The target was a carrier domain-containing protein from Streptomyces.

Target sequence, possibly a single domain of the protein: MEYLGATVEELRELPPHEFRKAVEALVAQEFRTALYMTEDEELPLDVGFFDLGLTSLRLSDIKQVLETRLQQEIDIAVLFRRPTVGQLIDYLSGE

Starting nanobody, numbered sequentially along the chain: QVQLQESGGGLVQAGGSLRLSCAASRSISSFLLMNWYRQPPGMQRELVATIMREGIIYYADSVKGRFTISRDRARNTVYLQMNSLKPEDTGVYYCNALRSNGEGGGVDDYWGQGTQVTVSS

Here is the predicted structure of the unmutated complex.
Amino acid sequence: MEYLGATVEELRELPPHEFRKAVEALVAQEFRTALYMTEDEELPLDVGFFDLGLTSLRLSDIKQVLETRLQQEIDIAVLFRRPTVGQLIDYLSGE
Amino acid sequence: QVQLQESGGGLVQAGGSLRLSCAASRSISSFLLMNWYRQPPGMQRELVATIMREGIIYYADSVKGRFTISRDRARNTVYLQMNSLKPEDTGVYYCNALRSNGEGGGVDDYWGQGTQVTVSS
Repeated sequence: MEYLGATVEELRELPPHEFRKAVEALVAQEFRTALYMTEDEELPLDVGFFDLGLTSLRLSDIKQVLETRLQQEIDIAVLFRRPTVGQLIDYLSGE
Repeated sequence: QVQLQESGGGLVQAGGSLRLSCAASRSISSFLLMNWYRQPPGMQRELVATIMREGIIYYADSVKGRFTISRDRARNTVYLQMNSLKPEDTGVYYCNALRSNGEGGGVDDYWGQGTQVTVSS
């Protein structure tokens, strides 16, 4: 929650553990929005994006939003190779 | 199993153009997406361009406006037209394809051997 309002400069200064929490919050927000979920609903972390009902177009939109928020390019193929929310969080956090 | 074979690399002066080809041993309509990556000297491999089965195309910011990805389904070939080349574009260029393996969104990941592009100043 509190990470959703942070600037990229604030995120870059976080220790690794806190940075991961920020990535978790940002990614979860975008996927809940794309899936029309409320904050009370459990976001599946281990279900494939296409099994959740997302399209390639919707995934590309999510990529663009996350790139803007994190100010880093995201390899679009990662969304296909690592096609779950949990895997995407791991990818974005481990850099 | 899928075989990918790149061609068209070479030495070119800055400002020049090259066209890379990636011939696939299986219909390219079967792939979820095809990619061009490059590995500059001493650096990690990076995505250059993507074309998805649906026709959605993406470019890395560093090549946008200069490079064009396209495909020819009849020849099972994907191309990368590289214009206005810079020394920074030097590297080994790899063709990559992802195909659904039919298991809940899982993919098979295929790579070519790479083709060298060298841009001299």

All structures and outcomes here were predicted by computation, and none was measured in an assay.

Round 1 made two changes, L33V in CDR1 and I56T in CDR2. L33 had packed against the target's A77 and F80, and I56 against its S56 and L57. The modelled interface deteriorated, and the starting design remained the running best. The variant could not be placed reliably on the target. Both changes shortened a nonpolar side chain, so lost packing was a plausible cause, though either could have been responsible.

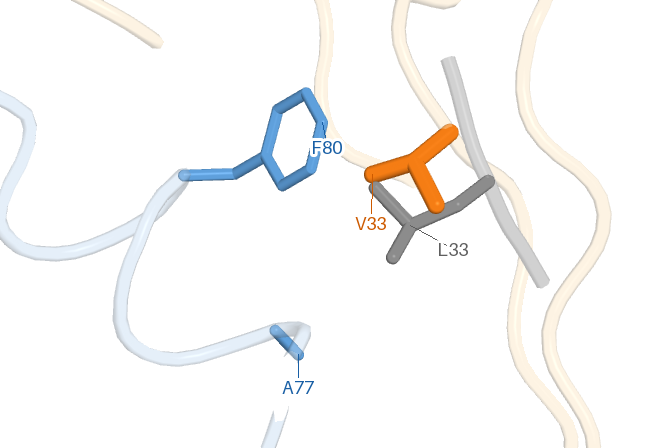
L33V beside target A77 and F80, with the old side chain gray, the new one orange and the target's residues blue. Only one of the repeated predictions is pictured each time, with dashes for its possible hydrogen bonds; the discussion ignores those that don't recur across predictions.

Round 2 tried T50S in CDR2, where the threonine rested on the target's I76. Predicted binding stayed about level, and the change was not kept. Serine, one methyl group smaller, only grazed I76, suggesting that this contact contributed little.

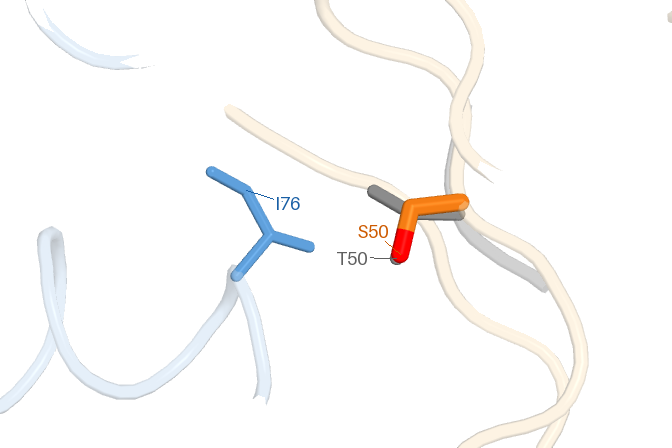
T50S with target I76.

In round 3, G55D put an acid at a CDR2 position that had no stable contact with the target. The prediction was essentially unchanged, and the starting design stayed. The aspartate found no partner either. Elsewhere, the binder's Y58 traded its contacts with target S60 for packing on K63, and its V107 left target F80, with no evident net effect.

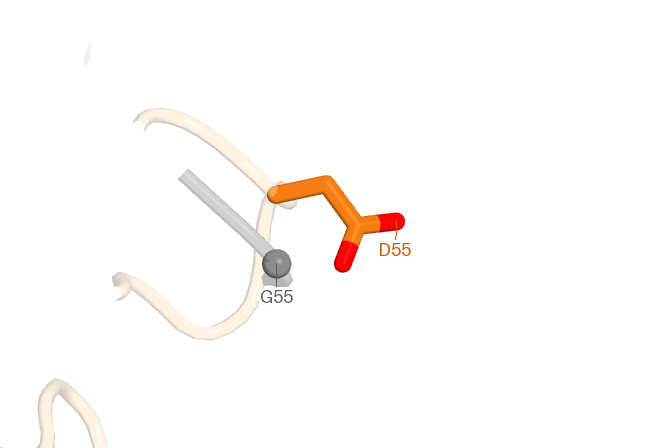
G55D, with no target residue near enough to be drawn.

Round 4 combined N35E in CDR1 with T50Y. N35 had only brushed the target's A77, while T50 lay against I76. This was a poorer predicted binder and was set aside. No dependable pose emerged. Tyrosine may have been too bulky beside I76, and glutamate may have been uncomfortable near the target's acidic D75, but the two effects could not be separated.

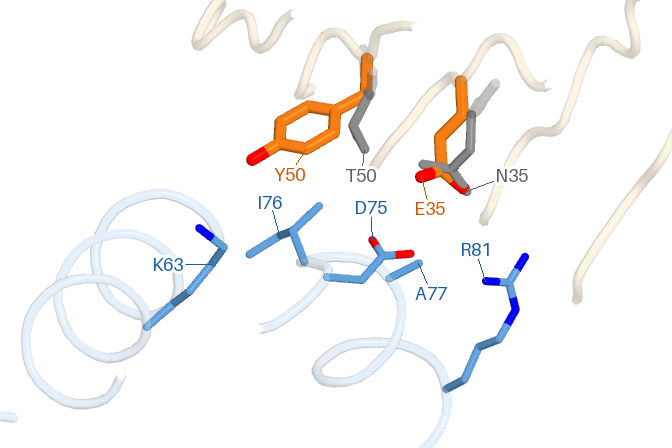
N35E and T50Y among target K63, D75, I76, A77 and R81.

Round 5 paired L33Q with G104V in CDR3. The leucine had covered target A77 and F80, and the glycine had made only a glancing contact with target D51. Together the changes were expected to reduce affinity sharply, and both were dropped. The binding arrangement became uncertain. A polar amide would be a poor substitute for leucine on a nonpolar patch, and a branched valine could also have restricted the glycine-rich loop.

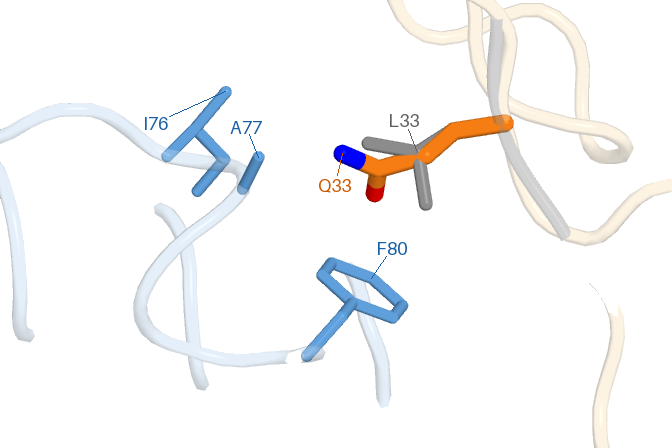
L33Q, overlaid on the earlier design's pose, with target I76, A77 and F80.

In round 6 the changes were L33A and G105F. L33 again gave up its place on target A77 and F80, while G105, in CDR3, had lightly touched target F80 and P83. The modelled interface deteriorated badly, leaving the running best as it was. There was no trustworthy pose to inspect. Alanine probably left a gap over the target's nonpolar patch, although a cost from the phenylalanine could not be excluded.

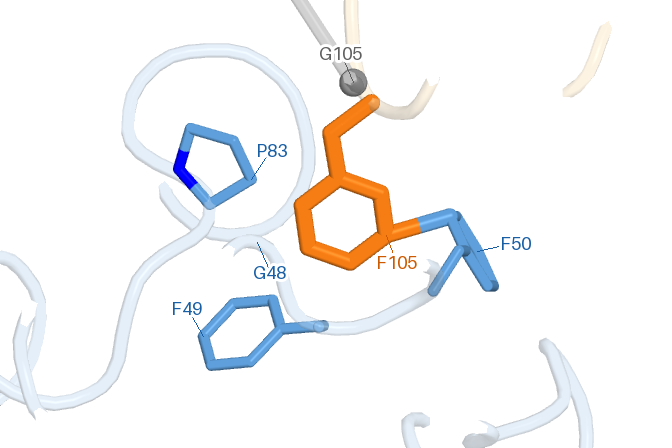
G105F near target G48, F49, F50 and P83.

Round 7 brought back G55D, this time with G105N. G55 had no lasting target contact, and G105 just reached the target's F80 and P83. The modelled interface improved, and the variant became the running best with both changes. D55 still made no steady contact. N105, however, packed against target G48 and P83 and formed hydrogen bonds to D51 and the backbone of F50. Since G55D alone had been neutral, the asparagine was the likely source of the gain. Its amide can both donate and accept hydrogen bonds, which suits a site offering exposed backbone and an acid.

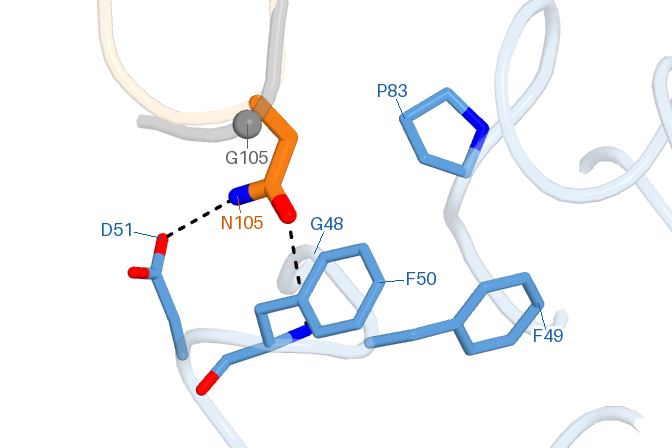
G105N with target G48, F49, F50, D51 and P83.

Round 8 tested L33Y with Y58R in CDR2. L33 sat on the target's A77 and F80. Y58 packed against target S60, Q64 and I76 and hydrogen-bonded to both the side chain and backbone of S60. The result was a much poorer predicted binder, and neither change was retained. Its position on the target was unresolved. Tyrosine may have crowded the leucine's site, while arginine replaced a flat ring with a flexible positive side chain near the target's K63.

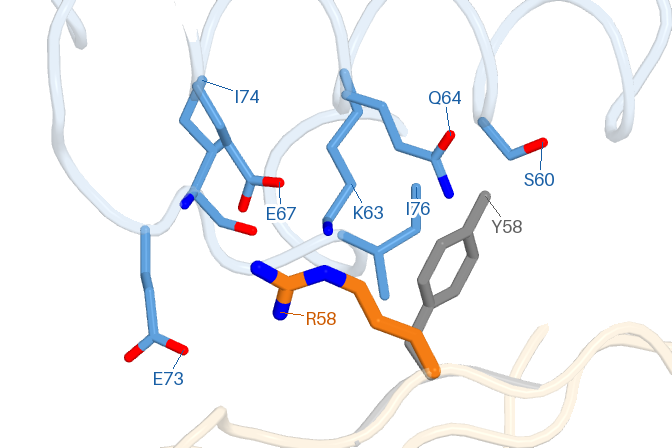
Y58R, overlaid on the earlier design's pose, with target S60, K63, Q64, E67, E73, I74 and I76.

Round 9 joined Y58L to L98E in CDR3. Y58 had bonded to target S60 and lain against S60, Q64 and I76, and L98 had packed on target A77, F80 and R81. Predicted affinity fell steeply, so the round 7 design stood. The model gave no reliable complex. Although glutamate might seem a partner for R81, it also put a charge against nonpolar A77 and F80. Losing the ring at binder position 58 may have added to the cost.

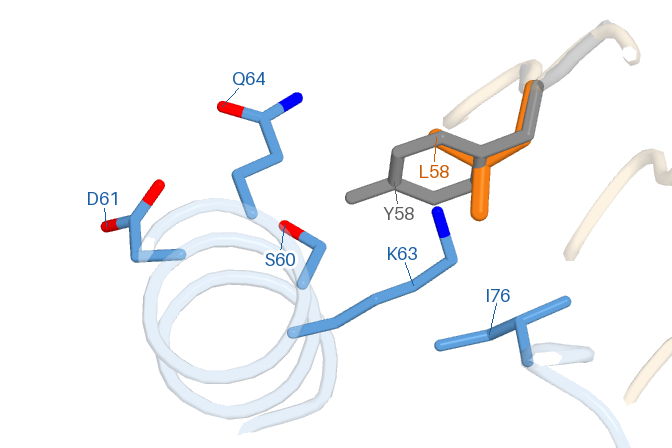
Y58L, overlaid on the earlier design's pose, with target S60, D61, K63, Q64 and I76.

Round 10 made Y58S and N105Y. The tyrosine had engaged target S60, Q64 and I76, and the asparagine had packed on target G48 and P83 while bonding to F50 and D51. The modelled interface deteriorated, and the pair was discarded. S58 barely reached target K63. Y105 was well supplied with contacts, packing on target V47, G48, P83 and T84 and hydrogen-bonding to D51 and the G48 backbone. The binder's M52 gained target I76, while its L98 lost A77. The missing ring at position 58 seemed the likelier cause, though it was not tested alone.

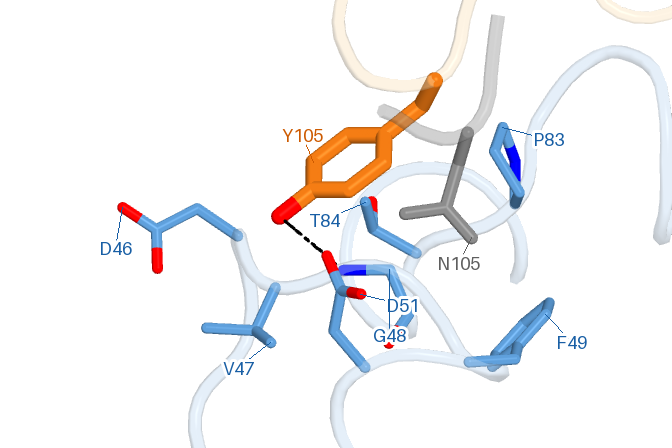
N105Y with target D46, V47, G48, F49, D51, P83 and T84.

Round 11 changed two CDR2 residues, with T50L and E54S. T50 packed on the target's I76, and E54 by now only skimmed its S56. A large loss of affinity was predicted, and the running best was unchanged. No pose could be trusted. Leucine may have needed more room than the space beside I76 allowed, but a contribution from E54S remained possible.

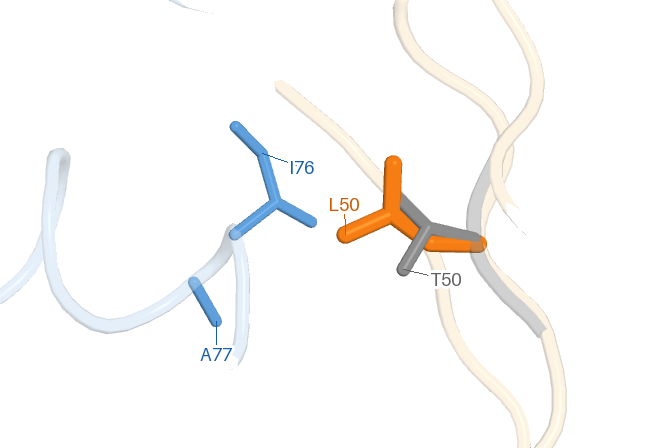
T50L, overlaid on the earlier design's pose, with target I76 and A77.

In round 12, L32I and N35I placed two isoleucines in CDR1. L32 had leaned on target F80, and N35 had grazed target A77. The variant was a poorer predicted binder and was not carried forward. Each isoleucine kept its predecessor's contact, and the binder's M52 gained target I76. However, binder Y58 left I76, binder D61 stopped packing on target E73, and N105 lost its bond to the target's F50 backbone. Branching close to the backbone may have shifted the fit, though the direct contacts did not explain the loss.

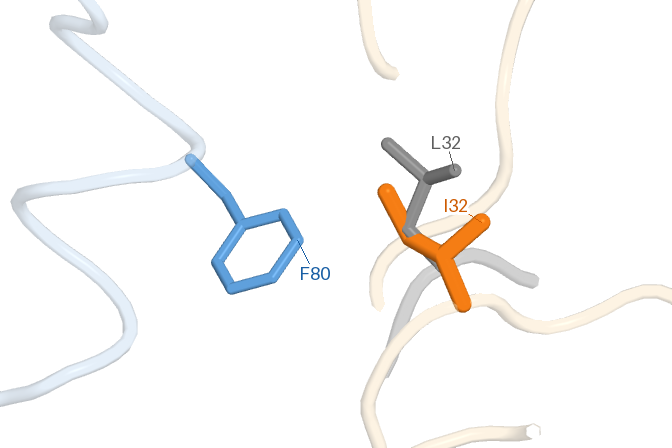
L32I against target F80.

Round 13 introduced two aromatic residues, L33Y and L98W. Both leucines had packed on the target's A77 and F80, and L98 also on R81. The modelled interface deteriorated greatly, and the leucines were kept. The variant had no well-defined placement. Two large rings on the same small patch probably overfilled it.

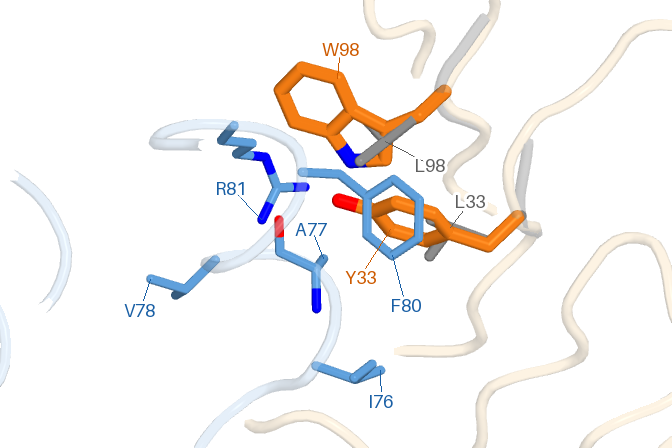
L98W and L33Y, overlaid on the earlier design's pose, with target I76, A77, V78, F80 and R81.

Round 14 tried T50I alone, at the threonine resting on target I76. This change was expected to reduce affinity severely and was rejected. It left no credible pose, even though isoleucine might look like a natural partner for I76. Serine had been tolerated here, whereas every variant with tyrosine, leucine or isoleucine had lost ground, so the site appeared to have room only for a small side chain.

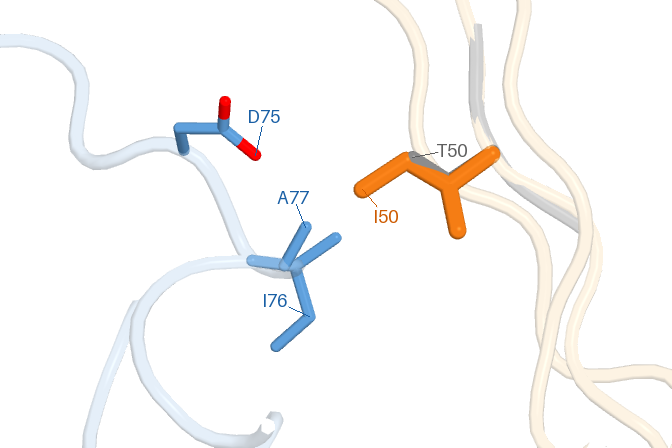
T50I, overlaid on the earlier design's pose, with target D75, I76 and A77.

Round 15 made the single change N35L, where the asparagine had lightly touched the target's A77. The variant was a better predicted binder and took over as the running best. L35 itself only brushed target D75 and A77, while the binder's L33 gained packing on I76 and its M52 lost F80. Leucine may have extended the nonpolar surface next to L33 and helped it settle. The isoleucine in round 12 had a different shape and came with a second change, so hydrophobicity alone could not be assumed to suffice.

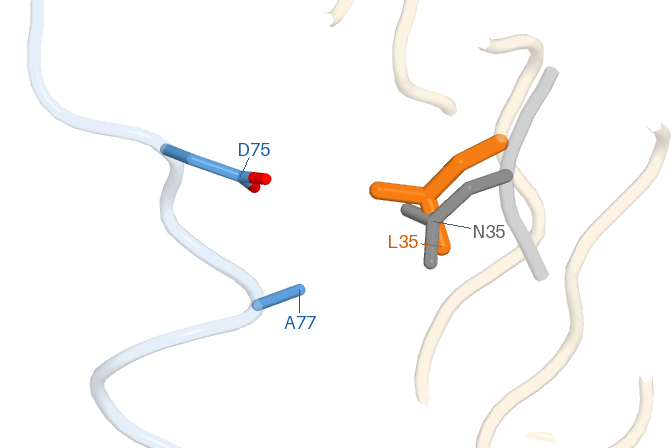
N35L with target D75 and A77.

Round 16 combined Y58F and G104A. Y58 had hydrogen-bonded to the side chain and backbone of target S60 and packed on K63, Q64 and I76, while G104 had barely met target D51. The pair was expected to enhance affinity, and both changes entered the running best. F58 gave up the hydrogen bonds but packed on all four of those target residues, and A104 grazed target F50 and D51. The binder's L35 now packed on target A77, and M52 gained I76 as T50 lost it. The ring at position 58 evidently mattered more than its hydroxyl, and alanine may have steadied CDR3, but neither change could claim the gain alone.

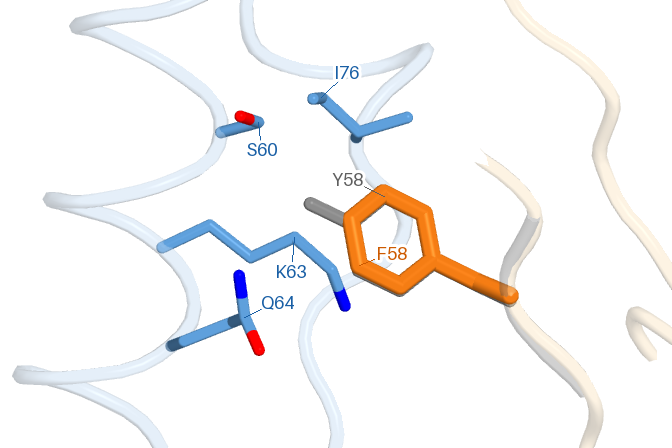
Y58F with target S60, K63, Q64 and I76.

Round 17 tested L98K, replacing the leucine that packed on target A77, F80 and R81. The modelled interface deteriorated sharply, and the round 16 design held. No convincing pose was found. Lysine brought a charge to a largely nonpolar patch, and a positive one beside R81, which probably explained the loss.

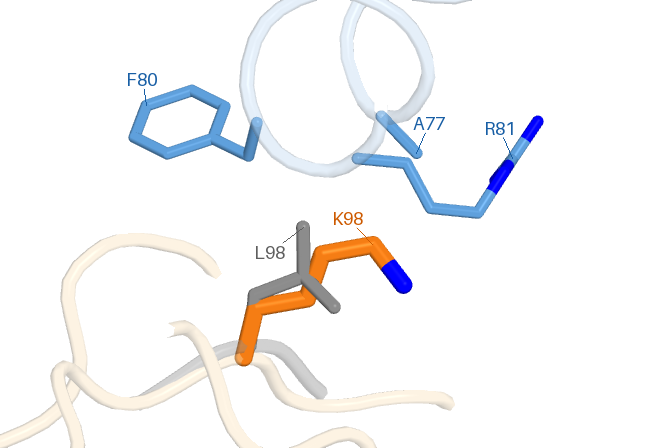
L98K with target A77, F80 and R81.

Round 18 paired L98R with A104E. L98 had covered the same three target residues, and A104 had been in faint contact with target F50 and D51. This was a far poorer predicted binder, and neither change was adopted. Its pose was again uncertain. Arginine likely shared lysine's difficulty, and glutamate may also have been repelled by the target's D51.

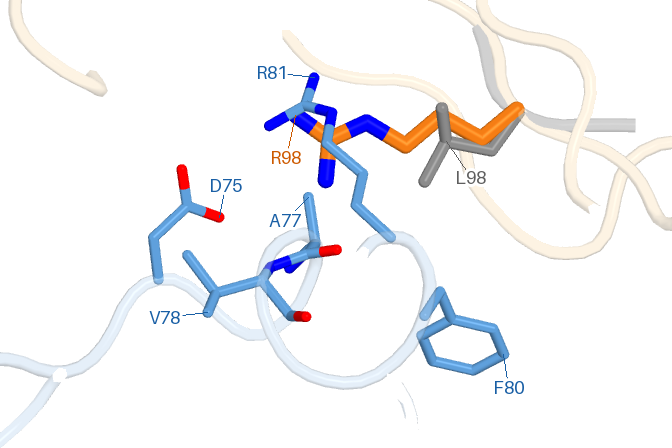
L98R, overlaid on the earlier design's pose, with target D75, A77, V78, F80 and R81.

Round 19 made L32S and, in CDR3, D109E. L32 had packed on target F80, and D109 had formed a salt bridge with target R81. Predicted affinity dropped heavily, and the running best stayed. S32 still touched F80, and E109 kept the salt bridge while adding packing on R81. Elsewhere the binder's L35, M52 and F58 lost target A77, S60 and K63 respectively, while T50, M52 and E54 gained contacts with I76, F80 and S56. Serine offers F80 much less nonpolar surface, and the longer acid may have shifted the binder, but the contacts did not account well for so large a loss.

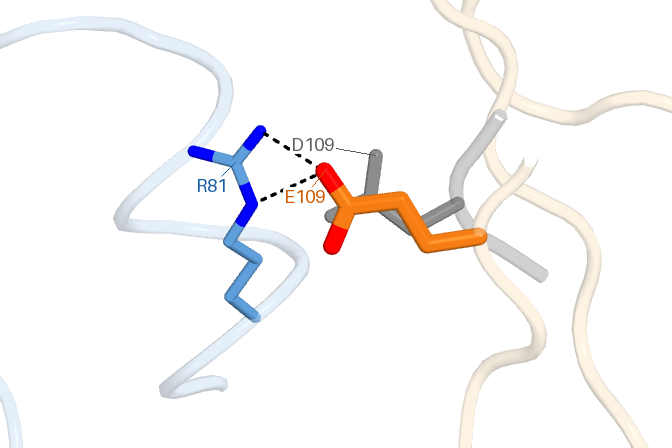
D109E with target R81.

The best design overall came from round 16 and carried N35L, G55D, Y58F, G104A and G105N. It was a far better predicted binder than the start, with a confidently modelled interface.

Final sequence: QVQLQESGGGLVQAGGSLRLSCAASRSISSFLLMLWYRQPPGMQRELVATIMREDIIFYADSVKGRFTISRDRARNTVYLQMNSLKPEDTGVYYCNALRSNGEANGVDDYWGQGTQVTVSS

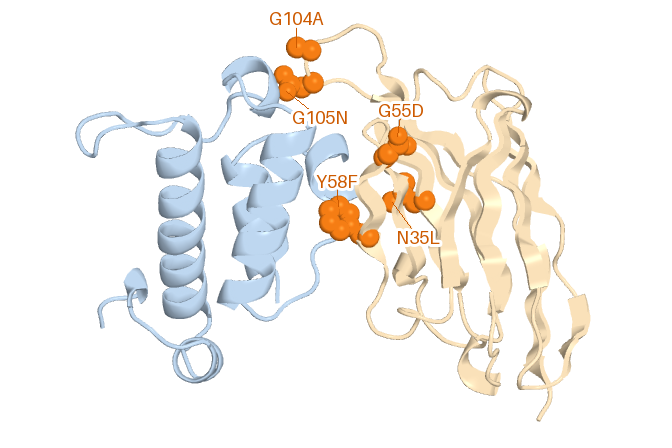
The final complex, with the target pale blue, the binder pale orange and the side chains that differ from the start shown as orange spheres.

The predictions favored close-fitting nonpolar cover over the target's I76, A77 and F80, supplied by leucines at binder positions 32, 33, 35 and 98, with M52 and V107 alongside. Next to this, they favored an aromatic ring at binder position 58, lying against target S60, K63, Q64 and I76, with no need for a hydroxyl. Binder position 50 was best kept small, and alanine was accepted at 104.

Among polar contacts, the predictions favored asparagine at binder position 105, bonding to target D51 and the backbone of F49 and F50. The best design also kept the binder's D109 and N96 on target R81 and its framework Y37 on target D75, although none of these was tested alone. The clearest things to avoid were a larger side chain at binder position 50 and a charge at 98, especially a positive one beside the target's R81. Every variant that replaced L33 or removed the ring at 58 was also a poorer predicted binder, though each carried a second change.